Target, an SMI1/KNR4 family protein from Pectobacteriaceae: MNMITKEDFNKWFMERDSFELNEKKSSLIFSHIQTELGVVLSSELKDFILLSDDQDIAPKRGSDSCLAKYDQGNRIVLIDVLFCSEGIVHYTKMLTKERGNGRCLLVIGADYDENGDAYIVYDLDSESSTYRHVFHWRYHSDPLSVGDGLGFLAPSLKEFLLSPSSREEL

Starting design, a 72-residue minibinder: GITLEEVEKKYKQAFLKVRKLWENDDDIDDEKLEDMERKRQVFSKAERSILKTGEVEVDEDDFQEAVDFIEQ

A model of the two together, with the target as the first chain:
């Protein structure tokens, strides 16, 4: 398992003037997420939160498109934002906690659209064959099932962070 | 004050506005990109403030500037 590093954020814009997160503050954040959502965080997600200084991040220009693999066909999708911990907790509770059928599916970002938002979902179910996979969830009313309502983006959060490109390159 | 729902809508509108501008203008420079991102981040900070404390805790002039951006 390759750890997330600062270089994995090269395609992402984030506020840089006040990185204040430290081990003590991050431990409180991790405990909060685990308590509120009833999950065990992956080391990968902990690293993401720490290295992003627990802020919302957005792709730089030219690096906002990914290929999402659905059963009905692949789609080029946009990634607008990845959420800080407060957003992950809020949107996970609102959109997936009751609908996951016992799966630990976190909403970690969004692909906004005027006709219906899509979301970026991260599988934290350690018993799942798709543990730590990243998915696109095209319509929040769609089922949370791989290939149908969930389009595959990457096999890990690190691979996902590295994956966005321009639409032309896909 | 403004509600969480209203801030969420403005945050989304800011992403959609930036997308339209990027589709229509290939000559956007780094300074303009940073400015557009700063304005989007105002809504992010407002949303997170409400989620943490129940109150919108961003500079009023910055918030109005961001609103003006998405409405132009």
């Amino acid at each position: 398992m390759n750890m997330i590093t600062k270089e994995d954020f090269n395609k992402w814009f984030m506020e840089r003037d006040s990185f204040e997160l430290n081990e003590k503050k991050s431990s409180l954040i991790f405990s909060h997420i685990q308590t509120e959502l009833g999950v065990v965080l992956s080391s990968e997600l902990k690293d993401f939160i720490l290295l992003s200084d627990d802020q919302d991040i957005a792709p730089k220009r030219g690096s906002d498109s990914c290929l999402a693999k659905y059963d009905q066909g692949n789609r080029i999708v946009l990634i607008d934002v990845l959420f800080c911990s407060e957003g992950i907790v809020h949107y996970t509770k609102m959109l997936t906690k009751e609908r996951g059928n016992g799966r630990c599916l976190l909403v970690i970002g969004a692909d906004y659209d005027e006709n219906g938002d899509a979301y970026i979902v991260y599988d934290l179910d350690s018993e799942s064959s798709t543990y730590r996979h990243v998915f696109h969830w095209r319509y929040h009313s769609d089922p949370l099932s791989v290939g149908d309502g969930l389009g595959f983006l990457a096999p890990s959060l690190k691979e996902f962070l590295l994956s966005p490109s321009s639409r032309e390159e896909l | 004050g403004i509600t969480l729902e209203e801030v969420e809508k403005k945050y989304k509108q800011a992403f959609l506005k930036v997308r339209k501008l990027w589709e229509n203008d290939d000559d956007i420079d780094d300074e303009k990109l940073e400015d557009m991102e700063r304005k989007r981040q105002v809504f992010s900070k407002a949303e997170r403030s409400i989620l943490k404390t129940g109150e919108v805790e961003v500079d009023e002039d910055d918030f109005q500037e961001a609103v003006d951006f998405i409405e132009q």

The site on the target mixed acidic and aromatic surfaces. The binder's first helix ran from the target's His90 and Tyr91, past a strand bearing Asp80 and a loop bearing Tyr112, to Arg61. Its second helix lay against the target's Phe13, Glu15, Asp56, Cys84 and Glu86.

All structures and changes in binding described here came from computation, not experiment. Each candidate was built on the best design so far, called the baseline, and compared with it.

## Candidate 1: K12D

K12D was predicted to weaken binding greatly. In the binder's first helix, Lys12 had rested against the target's Tyr112, formed a salt bridge with Asp117 and hydrogen-bonded to the backbone of Asp113. With aspartate there, the binder could not be placed reliably. A short, negatively charged side chain was probably unwelcome so close to this acidic loop, and the starting design remained the baseline.

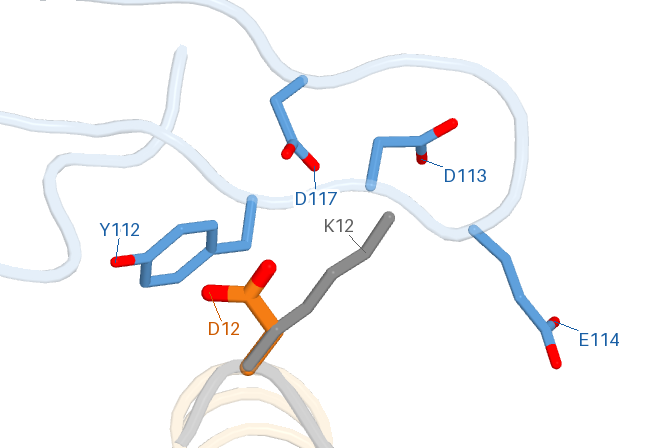
K12D laid onto the baseline pose, with the old side chain in gray, the new one in orange and the target's Tyr112, Asp113, Glu114 and Asp117 in blue. Here and below, any dashes link polar atoms that lie close in one sampled model; some don't hold up in repeat predictions, and the text doesn't count them.

## Candidate 2: S44Y/R48I

The S44Y/R48I candidate was predicted to bind far worse and was dropped. Both positions lay in the binder's second helix, where Ser44 had hydrogen-bonded to the target's Asp56 and Arg48 had leaned on its Cys84. No dependable model of the new complex emerged. Tyrosine may have been too bulky for the serine's space, or isoleucine a poor substitute for the long, charged arginine, but the two effects could not be separated.

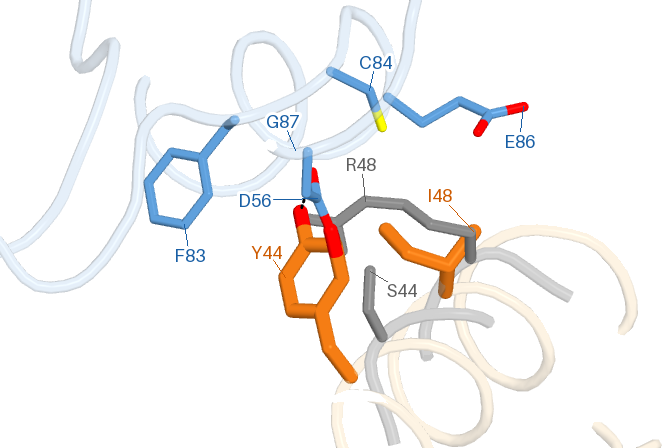
S44Y and R48I beside the target's Asp56, Phe83, Cys84, Glu86 and Gly87.

## Candidate 3: R19I

Predicted binding weakened sharply with R19I, so the baseline stood. From the binder's first helix, Arg19 had lain against the target's Leu78, paired with Asp80 and hydrogen-bonded to the backbone of Tyr112. The candidate's position on the target was uncertain. Isoleucine offered hydrocarbon surface, but this spot seemed also to call for arginine's reach and charged tip.

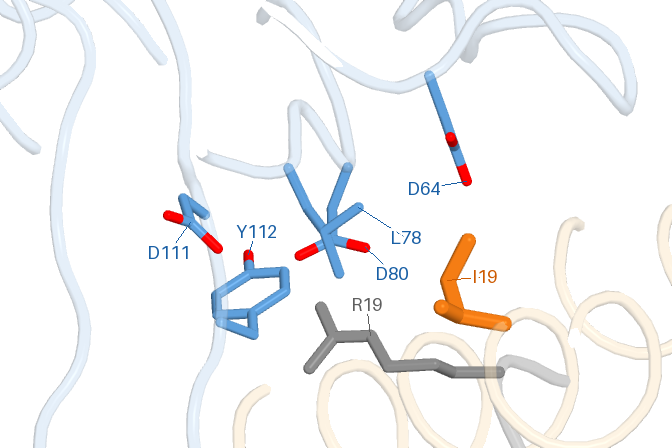
R19I superimposed on the baseline pose, near the target's Leu78, Asp80, Asp111 and Tyr112.

## Candidate 4: E37F

E37F was predicted to strengthen binding. Glu37, in the binder's second helix, had touched only the target's Phe13, whereas phenylalanine spread across Phe13, Met14 and Glu15. The binder's Gln41 also gained a hydrogen bond to the backbone of the target's Asp56.

An aromatic ring plausibly suited this partly hydrophobic patch better than a carboxylate did, and the exchange removed a negative charge near the target's Glu15. E37F was carried forward into the new baseline.

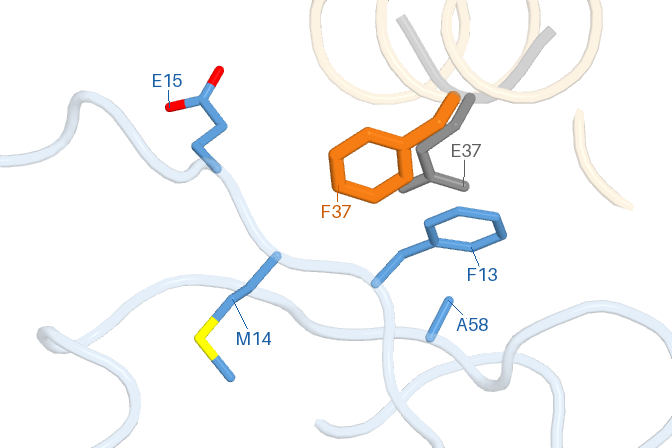
E37F with the target's Phe13, Met14, Glu15 and Ala58.

## Candidate 5: L4E/R40L

With L4E/R40L, the design was predicted to bind much worse, and neither substitution was kept. Leu4, in the binder's first helix, had only grazed the target's His90, and Arg40, in the second, had just reached its Ala58. Such slight contacts did not explain why the candidate lacked a well-defined binding mode. Both substitutions made the binder more negative, a possible liability against an acidic site.

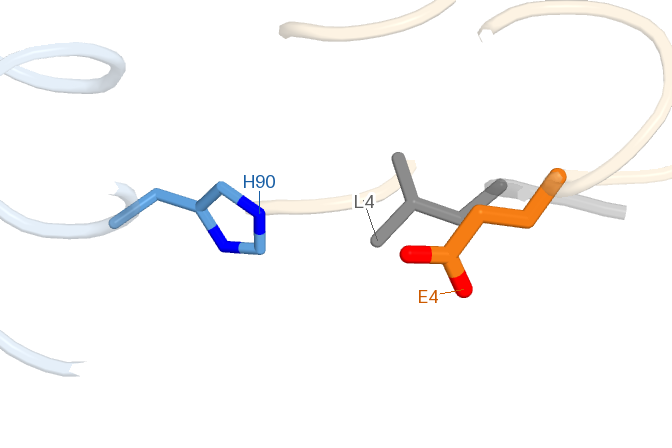
L4E next to the target's His90.

## Candidate 6: F15K/L33W

F15K/L33W was predicted to weaken binding severely. Phe15, in the binder's first helix, had nestled against the target's Asp80, Val81 and Tyr112, while lysine merely brushed Asp80 and Tyr112. In the second helix, Leu33 had contacted the target's Phe13, and tryptophan met Ala58 instead.

The binder's Glu8 and Tyr11 also lost their hydrogen bonds to the target. New contacts, including a salt bridge from the binder's Arg40 to the target's Asp80, did not compensate. Removing a central aromatic ring was a plausible cause, although neither substitution was tested alone. The baseline was unchanged.

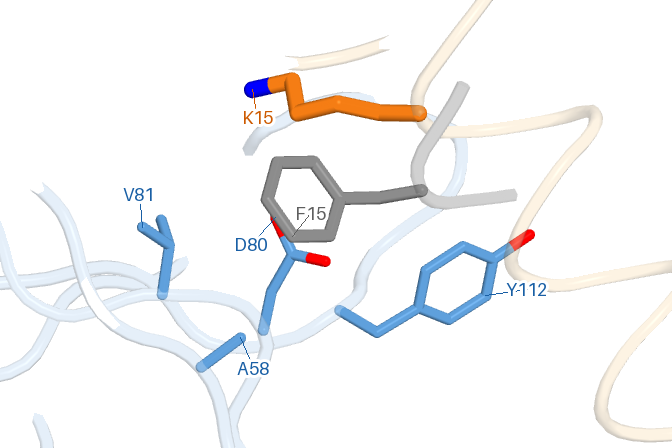
F15K among the target's Ala58, Asp80, Val81 and Tyr112.

## Candidate 7: K12N

The K12N candidate was predicted to bind far worse and was set aside. Asparagine replaced the binder lysine that had engaged the target's Tyr112, Asp113 and Asp117, and no trustworthy pose resulted. Because asparagine is neutral, charge repulsion could not account for both this result and that of K12D. A short polar group may have been poorly accommodated beside the target's Tyr112, and both asparagine and aspartate tend to destabilize helices.

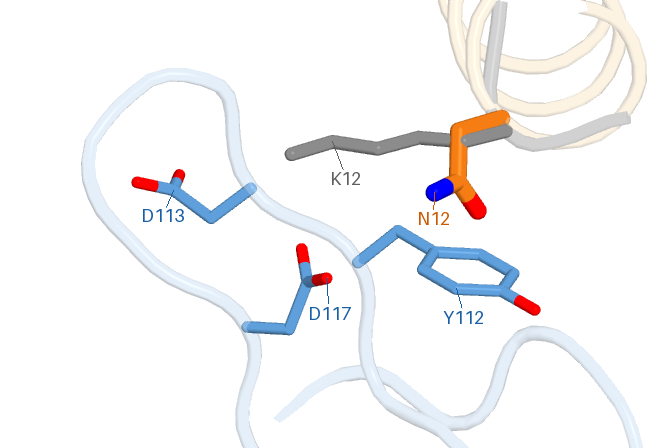
K12N overlaid on the baseline pose, with the target's Tyr112, Asp113 and Asp117.

## Candidate 8: R19T

R19T was predicted to weaken binding by a wide margin, and the binder kept Arg19. The modelled complex was too uncertain to read, but threonine was presumably too short to replace arginine's links to the target's Asp80 and the backbone of Tyr112. With hydrophobic isoleucine and polar threonine faring alike, the likely problem was what they shared: little reach, no charge and a branched shape that helices disfavor.

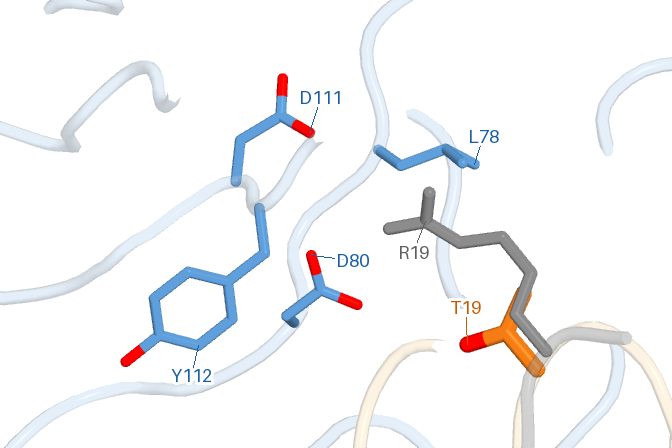
R19T laid onto the baseline pose, beside the target's Leu78, Asp80, Asp111 and Tyr112.

## Candidate 9: W22F/K52R

Much weaker binding was predicted for W22F/K52R, which was discarded. Trp22, near the end of the binder's first helix, had rested on the target's Lys60 and Arg61, with a hydrogen bond from its backbone to Arg61. At the opposite end of the interface, the binder's Lys52 had formed a salt bridge with the target's Glu86.

Although each substitution preserved its chemical class, the candidate found no convincing placement. Exact size or shape apparently mattered at one or both positions.

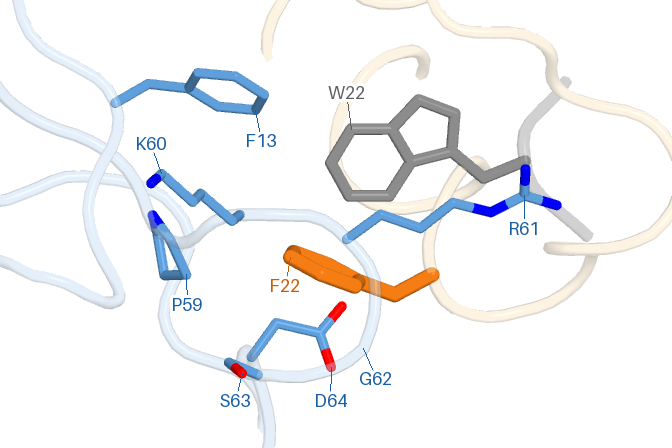
W22F superimposed on the baseline pose, with the target's Phe13 and the stretch from Pro59 to Asp64.

## Candidate 10: S44N

S44N was predicted to weaken binding greatly and was not retained. The binder's Ser44 had sat close against the target's Asp56 and hydrogen-bonded to it. Asparagine can also donate hydrogen bonds, yet it left the binding mode unresolved. The position probably had room only for a compact side chain, with serine's hydroxyl at a suitable distance from the carboxylate.

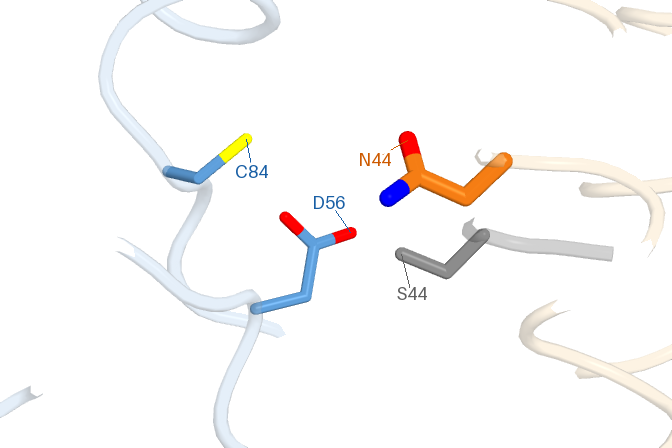
S44N near the target's Asp56 and Cys84.

## Candidate 11: E8Q/S44A

The E8Q/S44A pair was predicted to bind much worse, leaving the baseline in place. Glu8, in the binder's first helix, had hydrogen-bonded to the target's His90 and Tyr91, and glutamine offered a similar shape without the charge. Alanine removed the hydroxyl through which the binder's Ser44 could bond to the target's Asp56. Either loss could have mattered, and there was no reliable structure to inspect.

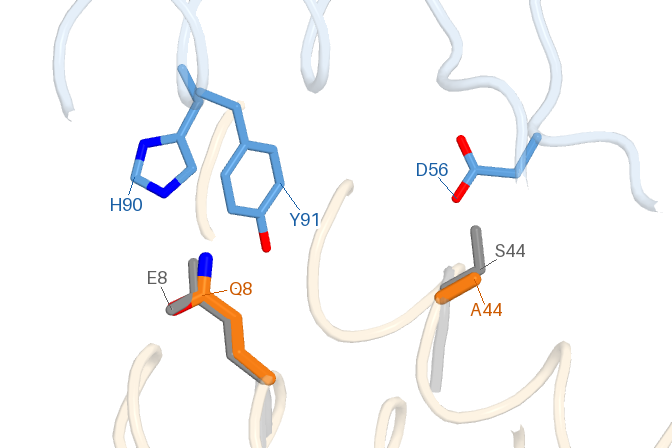
E8Q and S44A overlaid on the baseline pose, with the target's Asp56, His90 and Tyr91.

## Candidate 12: E8H

E8H was predicted to weaken binding. Histidine kept the hydrogen bond to the target's Tyr91 and added contact with Tyr112, but lost glutamate's bond to His90. Farther along the helix, the binder's Lys12 lost its hydrogen bond to the target's Asp113 backbone and its packing against Asp117, while the binder's Leu16 parted from Tyr112.

Glutamate's hold on both His90 and Tyr91 may have helped to seat the first helix. Glu8 stayed in the baseline.

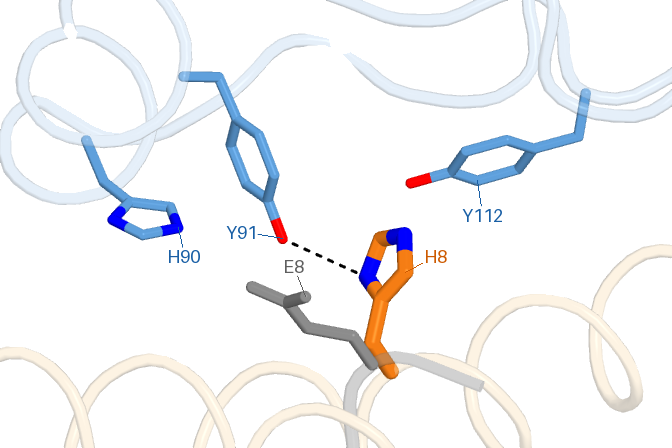
E8H with the target's His90, Tyr91 and Tyr112.

## Candidate 13: L33D/E47R

L33D/E47R was predicted to strengthen binding greatly. Both positions lay in the binder's second helix. Asp33 preserved leucine's contact with the target's Phe13 and also reached Arg61, hydrogen-bonding to its backbone. Arg47 gave up glutamate's hydrogen bond to the target's Tyr91 in exchange for a salt bridge with Asp56 and packing against Phe83.

Elsewhere, the binder's Arg19 gained a salt bridge with the target's Asp111, its Trp22 met Asp64, and its Ile28 backbone bonded to Arg61. Each new charge sat near an opposite one on the target, which may explain the gain, though neither substitution could be credited alone. Both joined E37F in the baseline.

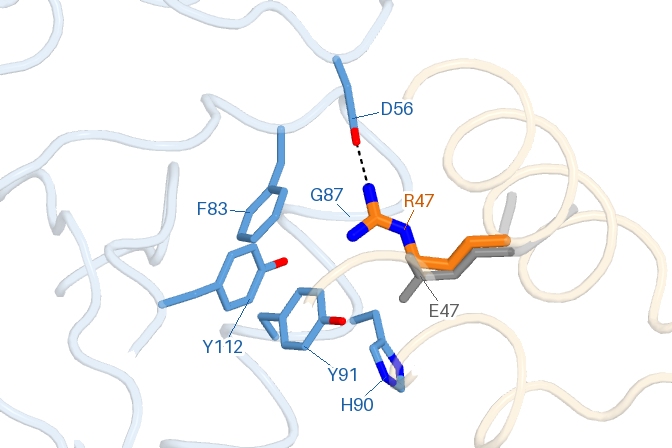
E47R among the target's Asp56, Phe83, Gly87, His90, Tyr91 and Tyr112.

## Candidate 14: D33E/L51V

D33E/L51V was predicted to leave binding essentially unchanged. The binder's Glu33 still touched the target's Phe13 but no longer engaged Arg61, which also lost its contacts with the binder's Ile28. Val51 met the target's Glu86 and His90, as leucine had.

Meanwhile, the binder's Arg47 traded contact with the target's Phe83 for a salt bridge with Glu86, and the binder's Phe37 picked up contact with Glu15. Gains and losses seemed to cancel, and the pair was not adopted.

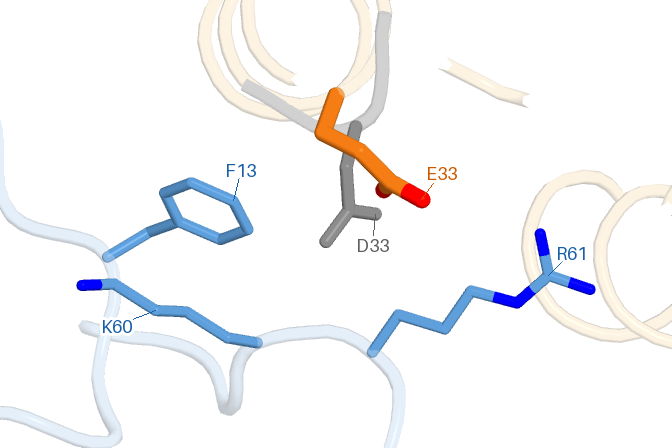
D33E beside the target's Phe13, Lys60 and Arg61.

## Candidate 15: K12A

The K12A candidate was predicted to bind about as well as the baseline. Alanine still touched the target's Tyr112, although lysine's salt bridge with Asp117 and hydrogen bond to Asp113 were gone. Those polar contacts thus appeared dispensable, at least in this baseline.

The results for K12D and K12N, obtained on earlier baselines, may have reflected what was introduced more than what was removed. Alanine, like lysine, favors a helix and holds no polar group close to the backbone. With no predicted gain, Lys12 was kept.

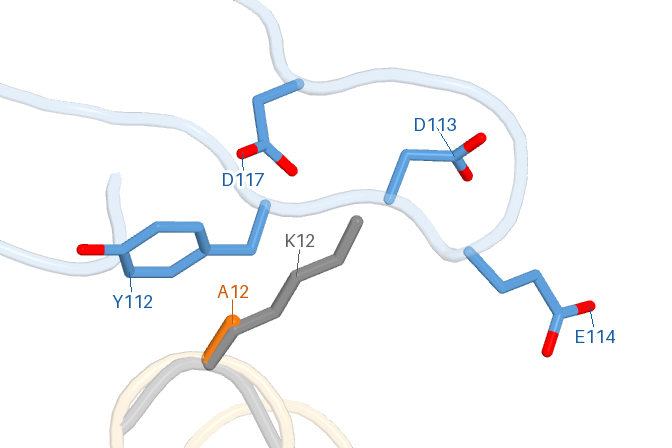
K12A with the target's Tyr112, Asp113, Glu114 and Asp117.

## The resulting design and its lessons

The best design overall was candidate 13, which carried L33D/E37F/E47R and was predicted to bind far better than the starting design.

Final sequence: GITLEEVEKKYKQAFLKVRKLWENDDDIDDEKDEDMFRKRQVFSKARRSILKTGEVEVDEDDFQEAVDFIEQ

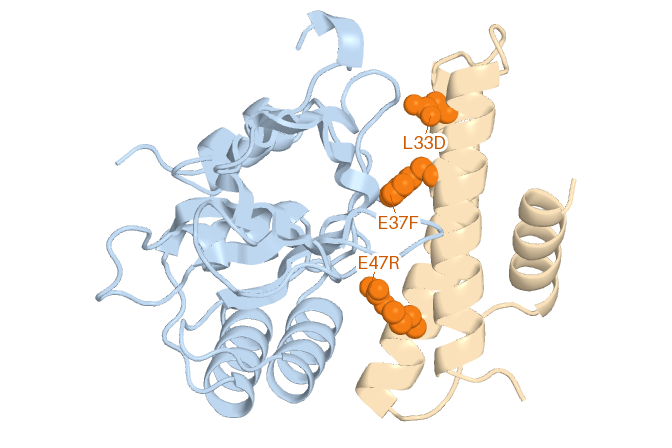
The whole final complex, with the target in pale blue, the binder in pale orange and the side chains that differ from the start as orange spheres.

Along the binder's first helix, the predictions favored glutamate at position 8 for the target's His90 and Tyr91, and arginine at 19 for its Asp80 and Asp111. Position 12 accepted lysine or alanine against the target's Tyr112. The binder's aromatic Phe15 and Trp22 also seemed worth preserving, although that evidence came from paired substitutions.

Along the second helix, the predictions favored an aromatic ring at 37 for the target's Phe13 and Met14, and a small hydroxyl at 44 for its Asp56. They also favored an acidic residue at 33, near the target's Arg61, combined with arginine at 47, near Asp56. Leucine or valine appeared to serve at 51.

The choices to avoid, by these predictions, were aspartate or asparagine at binder position 12, short branched residues at 19, histidine at 8 and side chains larger than serine at 44. Even the binder's lightly engaged Leu4 and Arg40 called for care, since replacing them together was predicted to be very costly.